# Shaping a minibinder against a DUF2141 protein

On the DUF2141 domain-containing protein from Rhodobacterales, the binder covered a patch of leucines and aromatic side chains, presented by strands and short helices and bordered by loops rich in aspartate and glutamate. The 87-residue minibinder met this surface mainly with its fourth helix, supported by its third.

Target sequence: MKTRLLPFPLAAFLTLSAPAFSEGIQLTIEGVRNNAGNVLVLVFDNAKDYEALNYWNAVGYAEISAQTGIVRHNFSALNEGPYAVFLFHDENGDEDLNTRGNHLLEGVGGSGAPNREDDPNFSQASVLPGKVTVGVHYDK

Starting binder sequence: SKKLTKEELYEKAEEIVEELKDDVSKEEIEKFRKATKEVLKKFEDEELIDEREFFQELLKEMRKNGLNYKFRIFVKREVFRVSRDNY

Backbone model:
């Protein structure tokens, strides 16, 4: 038998970097009040796109099924930074942003935003790769 | 994203006022209306205005003038809606 190592990724096996799989932004979202709909997450790597919410230029995007309490998501490719995180709990799931008054009751959160009324700029919202915890805050 | 007339965009901004009228003061409503009109003036030479661009300019104007956070949250969600729905 010729080399049993083709695609002989034994060098690739040796280059297996478990830390690379576990790195990036490890996002923990706390305070989710129910299991309705999704938590929608945007991650930006620059002030202009973050402050304008340029969705298509986000470097991270996730729609995560809501669970009461804690929701987790990893952006394993986001290894540079700084990053700003913005998220909402879209409880209606089947339509983006329900048009009823309940819109104001849906949760919001973001890096650097410990309260619902906070509106951090990119610098204030900046986080580096690693564990990031963001709370979801509801008005009522 | 859709292109709308100034009148249609003003109506969309007034829908936001209707959603918030019981949760914000009349003074804050008037500040929002003023911000809306200032943004529409930036597009005065255009018959049709990109809906996403309008709401992004409105968000910027509102941040500059320190409007109530409930309006900012609602406008942010509108920016997200029109961005996602039109792509």
């Amino acid at each position: 038998m010729k080399t049993r190592l083709l695609p002989f990724p034994l060098a690739a096996f040796l280059t297996l970097s478990a830390p690379a799989f576990s790195e990036g932004i490890q996002l923990t979202i706390e305070g989710v009040r129910n299991n309705a709909g999704n938590v929608l997450v945007l991650v930006f790597d620059n002030a202009k796109d973050y402050e304008a919410l340029n969705y298509w230029n986000a470097v991270g995007y996730a729609e995560i099924s809501a669970q009461t309490g804690i929701v987790r998501h990893n952006f394993s490719a986001l290894n540079e930074g700084p990053y700003a995180v913005f998220l909402f709990h879209d409880e209606n799931g089947d339509e983006d942003l329900n048009t009823r008054g309940n819109h104001l009751l849906e949760g919001v959160g973001g890096s650097g935003a410990p309260n619902r009324e906070d509106d951090p700029n990119f610098s204030q919202a900046s986080v580096l790769p690693g564990k990031v915890t963001v709370g979801v805050h509801y008005d009522k | 994203s859709k292109k709308l007339t100034k009148e249609e965009l003003y109506e969309k901004a007034e829908e936001i006022v209707e959603e918030l009228k019981d949760d914000v003061s009349k003074e804050e409503i008037e500040k929002f209306r003023k911000a809306t009109k200032e943004v529409l003036k930036k597009f005065e030479d255009e018959e049709l205005i990109d809906e996403r661009e309008f709401f992004q300019e409105l968000l910027k104007e509102m941040r500059k003038n320190g409007l109530n956070y409930k309006f900012r949250i609602f406008v942010k969600r509108e920016v997200f809606r029109v961005s996602r729905d039109n792509y």

All structures and outcomes here reflect how a prediction model saw the interface, and none was measured in a laboratory. Each trial was compared with the reference, the best design up to that point.

## Trial 1: Ile73Val/Phe80Ala

Ile73Val/Phe80Ala ranked far lower than the start, which remained the reference. On helix 4, Ile73 had rested against target Val108 and Arg116, and Phe80 against target Leu40, Leu42, Tyr55, Tyr61 and Phe88. The variant could not be placed reliably on the target. Both mutations removed nonpolar bulk, a plausible cause, but their effects could not be separated.

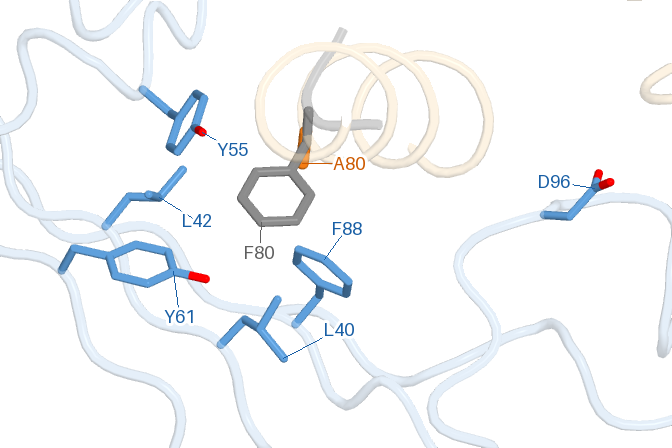
Phe80Ala near target Leu40, Leu42, Tyr55, Tyr61 and Phe88, with the old side chain gray, the new one orange and target residues blue. Dashes in these pictures mark polar contacts in a single prediction; the discussion ignores those that don't recur across predictions.

## Trial 2: Lys70Ser

Lys70Ser decreased predicted affinity and was dropped. Lys70, early in helix 4, had formed a salt bridge with target Asp139, whereas the short, neutral serine found no lasting partner. Binder Tyr69 and Arg72 also lost hydrogen bonds, and Ile73 lost touch with target Arg116, suggesting that this end of the helix had loosened.

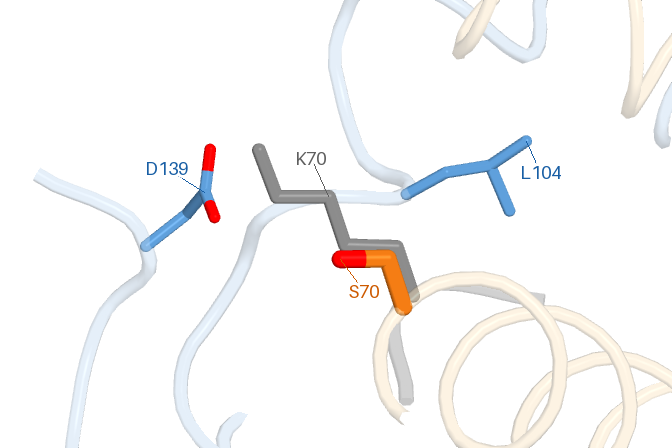
Lys70Ser beside target Leu104 and Asp139.

## Trial 3: Val79Ile

The predicted effect of Val79Ile was positive, and this variant became the reference. Valine on helix 4 had leaned on target Leu53, while the larger isoleucine only grazed Ala52 and Leu53. Binder Arg52 replaced Tyr87 against target Trp56, and binder Asp23 lost its salt bridge to target Lys140. These contacts did not clearly explain the gain.

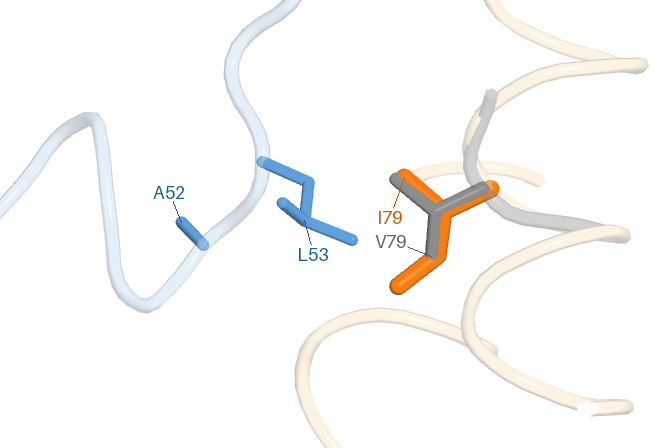
Val79Ile next to target Ala52 and Leu53.

## Trial 4: Lys76Ile

With Lys76Ile, the design ranked lower and was set aside. In the middle of helix 4, lysine had laid its carbon chain against target Leu53 and Phe86 and paired its charged tip with Asp119. Isoleucine preserved only the packing, so the missing salt bridge was the likely cost.

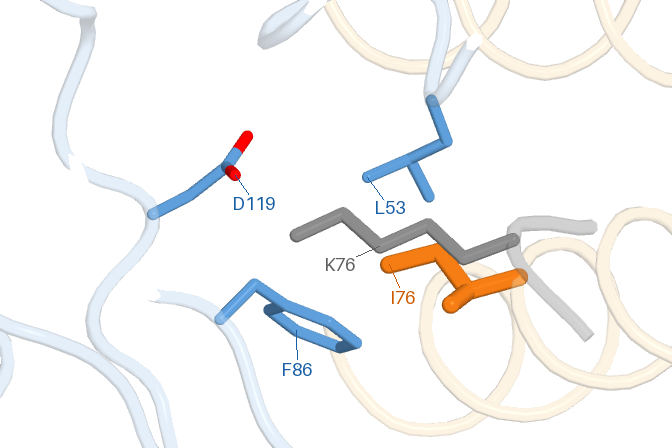
Lys76Ile among target Leu53, Phe86 and Asp119.

## Trial 5: Arg77Asn

Arg77Asn left predicted affinity essentially unchanged and was not kept. In the reference, this helix 4 arginine had formed a salt bridge with target Glu106. Asparagine touched target Leu105 instead, as did binder Ile73. Either the bridge contributed little or the new contacts compensated for it.

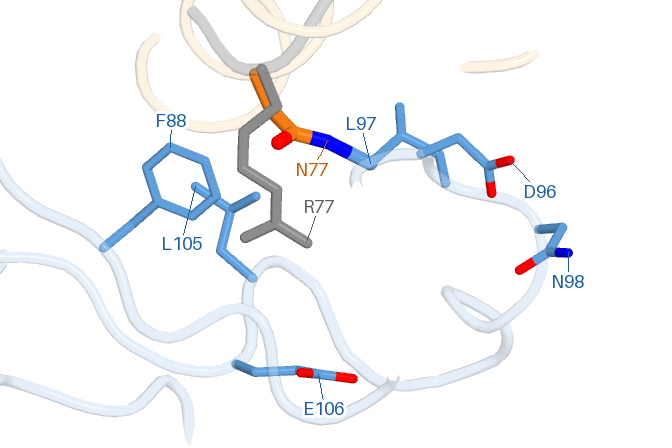
Arg77Asn with target Phe88, Leu97, Leu105 and Glu106.

## Trial 6: Arg72Tyr

Predicted affinity decreased with Arg72Tyr, so the reference stood. From helix 4, arginine had hydrogen-bonded to the backbone of target Glu117 and lain against Asp119, forming a salt bridge. Tyrosine merely brushed Asp119. Its rigid ring may have fitted this loop too poorly to offer much in return.

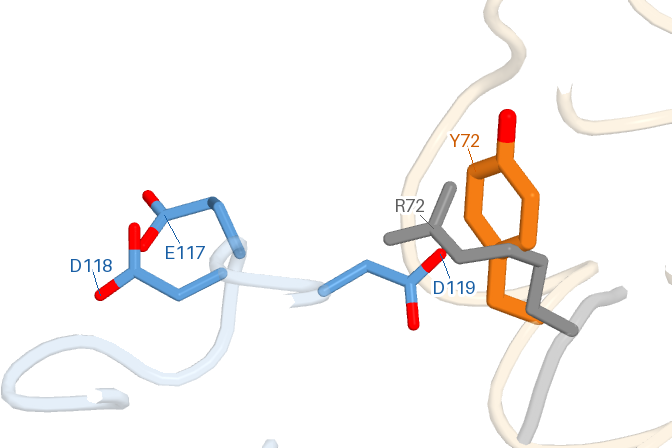
Arg72Tyr alongside target Glu117, Asp118 and Asp119.

## Trial 7: Tyr69Gly/Glu78Asp

Tyr69Gly/Glu78Asp had a negative predicted effect, and neither mutation was retained. Near the start of helix 4, Tyr69 had covered target Arg116 and Glu117 and hydrogen-bonded to Asp139, while glycine scarcely reached Glu117. Binder position 78 had no consistent target contact before or after. The lost ring was thus the likelier cause, though this pair alone could not establish that.

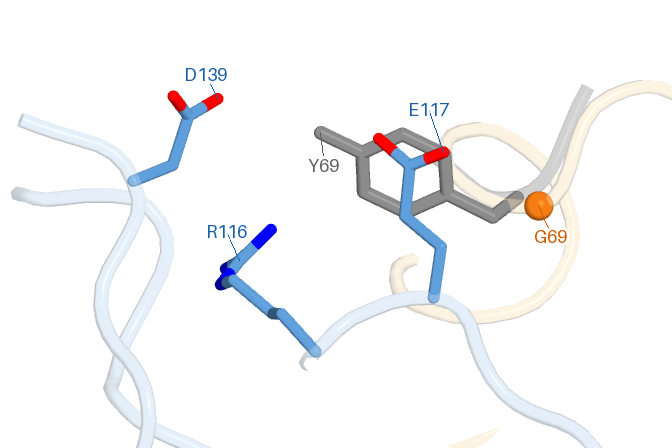
Tyr69Gly near target Arg116, Glu117 and Asp139.

## Trial 8: Tyr87Ser

Tyr87Ser ranked about level with the reference and was not adopted. The binder's last residue, in a loop, had only skimmed target Tyr55, and serine made no persistent contact. A side chain so loosely engaged probably had little to lose.

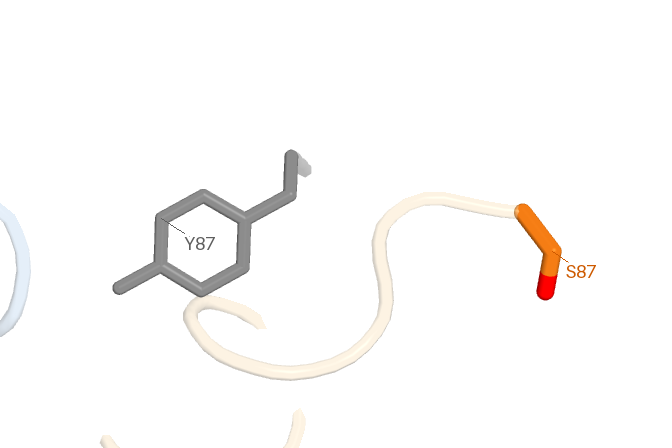
Tyr87Ser, with the old binder laid onto the new pose and no target residue close enough to draw.

## Trial 9: Leu59Arg

Leu59Arg sharply decreased predicted affinity and was discarded. Leu59 on helix 3 had made only glancing contact with target Glu51, yet the variant had no dependable binding position. That contact hardly explained the loss. Perhaps a long, charged side chain disturbed the binder's own packing or crowded the interface.

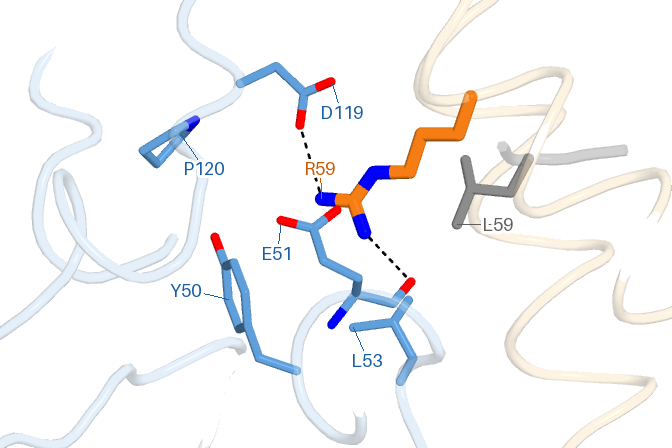
Leu59Arg with target Tyr50, Glu51, Leu53, Asp119 and Pro120.

## Trial 10: Arg63Asn

The Arg63Asn variant ranked far lower, leaving the reference in place. Arginine had reached from helix 3 to form a hydrogen bond with the backbone of target Glu51 and a salt bridge with Asp119. Asparagine hardly met either, and binder Arg72 lost its hydrogen bond to target Glu117. Spanning these two parts of the target seemed to require length, positive charge or both.

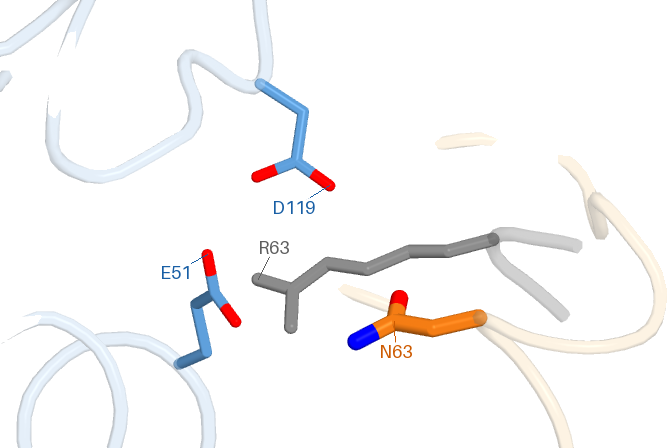
Arg63Asn beside target Glu51 and Asp119.

## Trial 11: Tyr69Glu/Lys76Val

For Tyr69Glu/Lys76Val, the predicted effect was strongly negative, and the pair was dropped. Binder Glu69 kept the packing on target Arg116 and Glu117 and gained a salt bridge to Arg116, but replaced the hydrogen bond to Asp139 with a close approach of like charges. Binder Val76 still touched target Leu53 and Phe86 but could not pair with Asp119. Repulsion and the lost bridge may both have contributed.

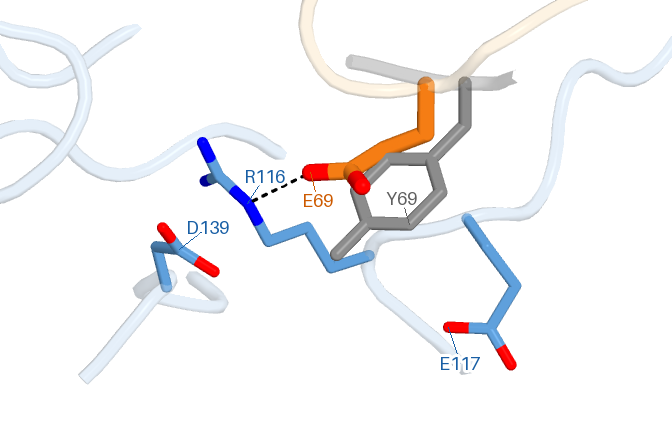
Tyr69Glu among target Arg116, Glu117 and Asp139.

## Trial 12: Phe80Arg

Phe80Arg brought a large decrease in predicted affinity and was rejected. The reference's phenylalanine had nestled among target Leu40, Leu42, Tyr55 and Phe88, whereas the arginine variant yielded no trustworthy arrangement of the complex. Burying a charge is costly, and this hydrophobic patch probably could not compensate for it.

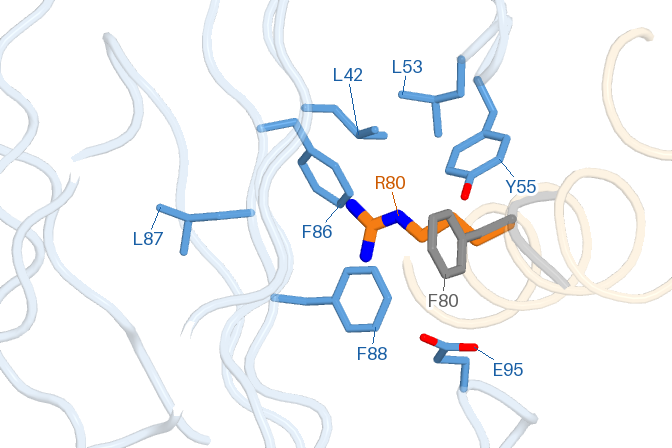
Phe80Arg, laid onto the earlier design's pose, near target Leu42, Tyr55, Phe86 and Phe88.

## Trial 13: Tyr69Gly

On its own, Tyr69Gly ranked lower and was not carried forward. The packing against target Arg116 and the hydrogen bond to Asp139 disappeared again, leaving a faint touch on Glu117. New contacts from binder Lys70 and Ile73 to target Glu117 evidently did not make up the difference. Removing the tyrosine was therefore enough to account for trial 7.

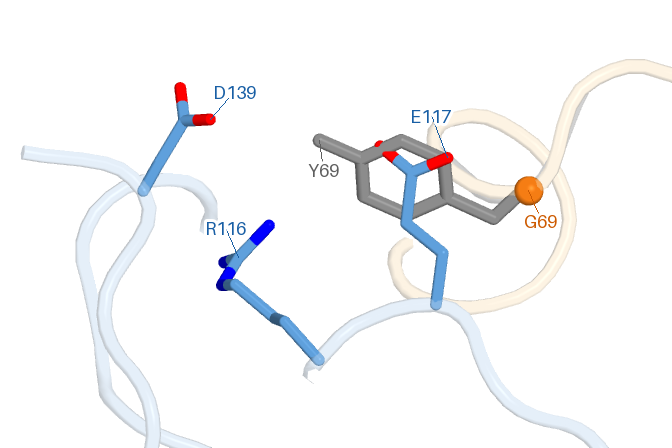
Tyr69Gly with target Arg116, Glu117 and Asp139.

## Trial 14: Phe80Ile

Phe80Ile increased predicted affinity and joined Val79Ile in the reference. Isoleucine retained contact with target Leu42, Tyr55 and Phe88 and exchanged Leu40 for Phe86, while the backbone of binder Ser83 gained a hydrogen bond to target Trp56. Read beside the alanine and arginine variants, this suggested that the patch favored a substantial nonpolar side chain without needing an aromatic ring.

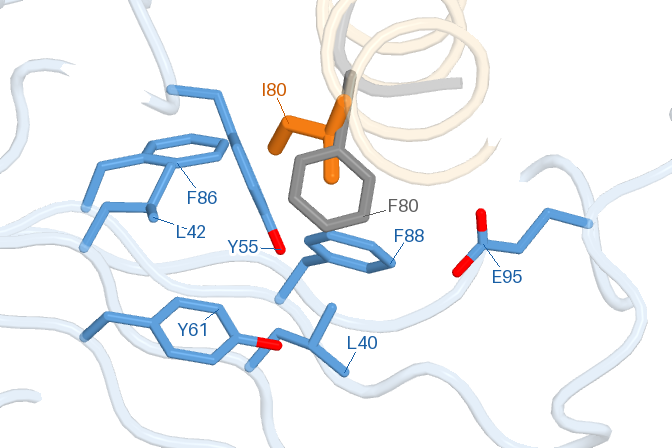
Phe80Ile among target Leu40, Leu42, Tyr55, Phe86 and Phe88.

## Trial 15: Arg72Ile/Glu78Met

Arg72Ile/Glu78Met ranked higher, and both mutations entered the reference. Binder Ile72 stayed against target Asp119 but gave up the salt bridge and the hydrogen bond to Glu117. Binder Glu78 had lightly touched target Leu97 and Arg100, while methionine had no regular partner. Elsewhere, Leu20 on binder helix 1 gained contact with target Leu104. Neither mutation could be credited alone, and their own contacts did not explain the gain, but a charge at position 72 was dispensable in this combination.

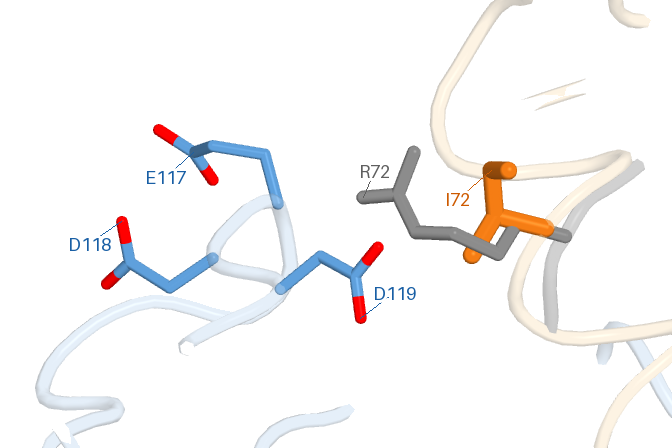
Arg72Ile next to target Glu117, Asp118 and Asp119.

## Trial 16: Ser83Trp

The predicted effect of Ser83Trp was negative, so serine stayed. Late in helix 4, it had touched target Tyr55 and hydrogen-bonded through its backbone to Trp56. Tryptophan reached target Tyr55 and Tyr61 but lost that bond. Although binder Arg84 gained a salt bridge to target Asp90, binder Ile80 and Arg84 parted from Tyr55, and Ile79 from target Leu53. The bulky ring may have propped the helix away from the surface.

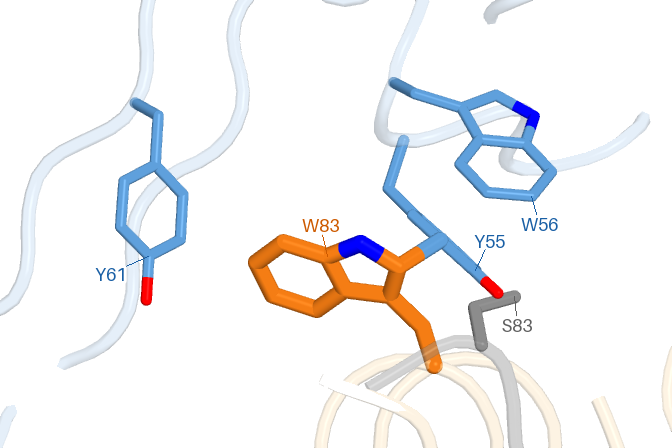
Ser83Trp beside target Tyr55, Trp56 and Tyr61.

## The resulting design and the target's preferences

The best design came from trial 15. It carried Arg72Ile/Glu78Met/Val79Ile/Phe80Ile, ranked far higher than the start and had a confidently predicted interface.

Final binder sequence: SKKLTKEELYEKAEEIVEELKDDVSKEEIEKFRKATKEVLKKFEDEELIDEREFFQELLKEMRKNGLNYKFIIFVKRMIIRVSRDNY

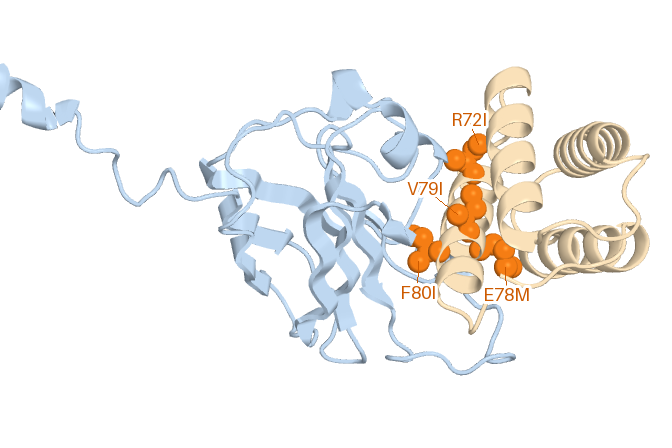
The whole final complex, with the target pale blue, the binder pale orange and side chains that differ from the start as orange spheres.

The predictions favored a nonpolar center on binder helix 4: Ile80 against target Leu42, Tyr55, Phe86 and Phe88, with Ile79 on target Leu53 and Ile73 on target Val108. Around it, they favored long, positive side chains facing the target's acidic loops, with binder Arg63 and Lys76 both pairing with target Asp119. Tyrosine was preferred at binder position 69, where it supplied both packing and a hydrogen bond, and lysine over serine at 70. Isoleucine at 72 was favored together with methionine at 78, while positions 77 and 87 tolerated the smaller polar residues tried.

The predictions argued against arginine at binder position 59 or 80, against removing the positive side chains at 63, 70 or 76 or the ring at 69, and against shrinking 73 and 80 together. They also disfavored adding a bulky ring as tyrosine at 72 or tryptophan at 83.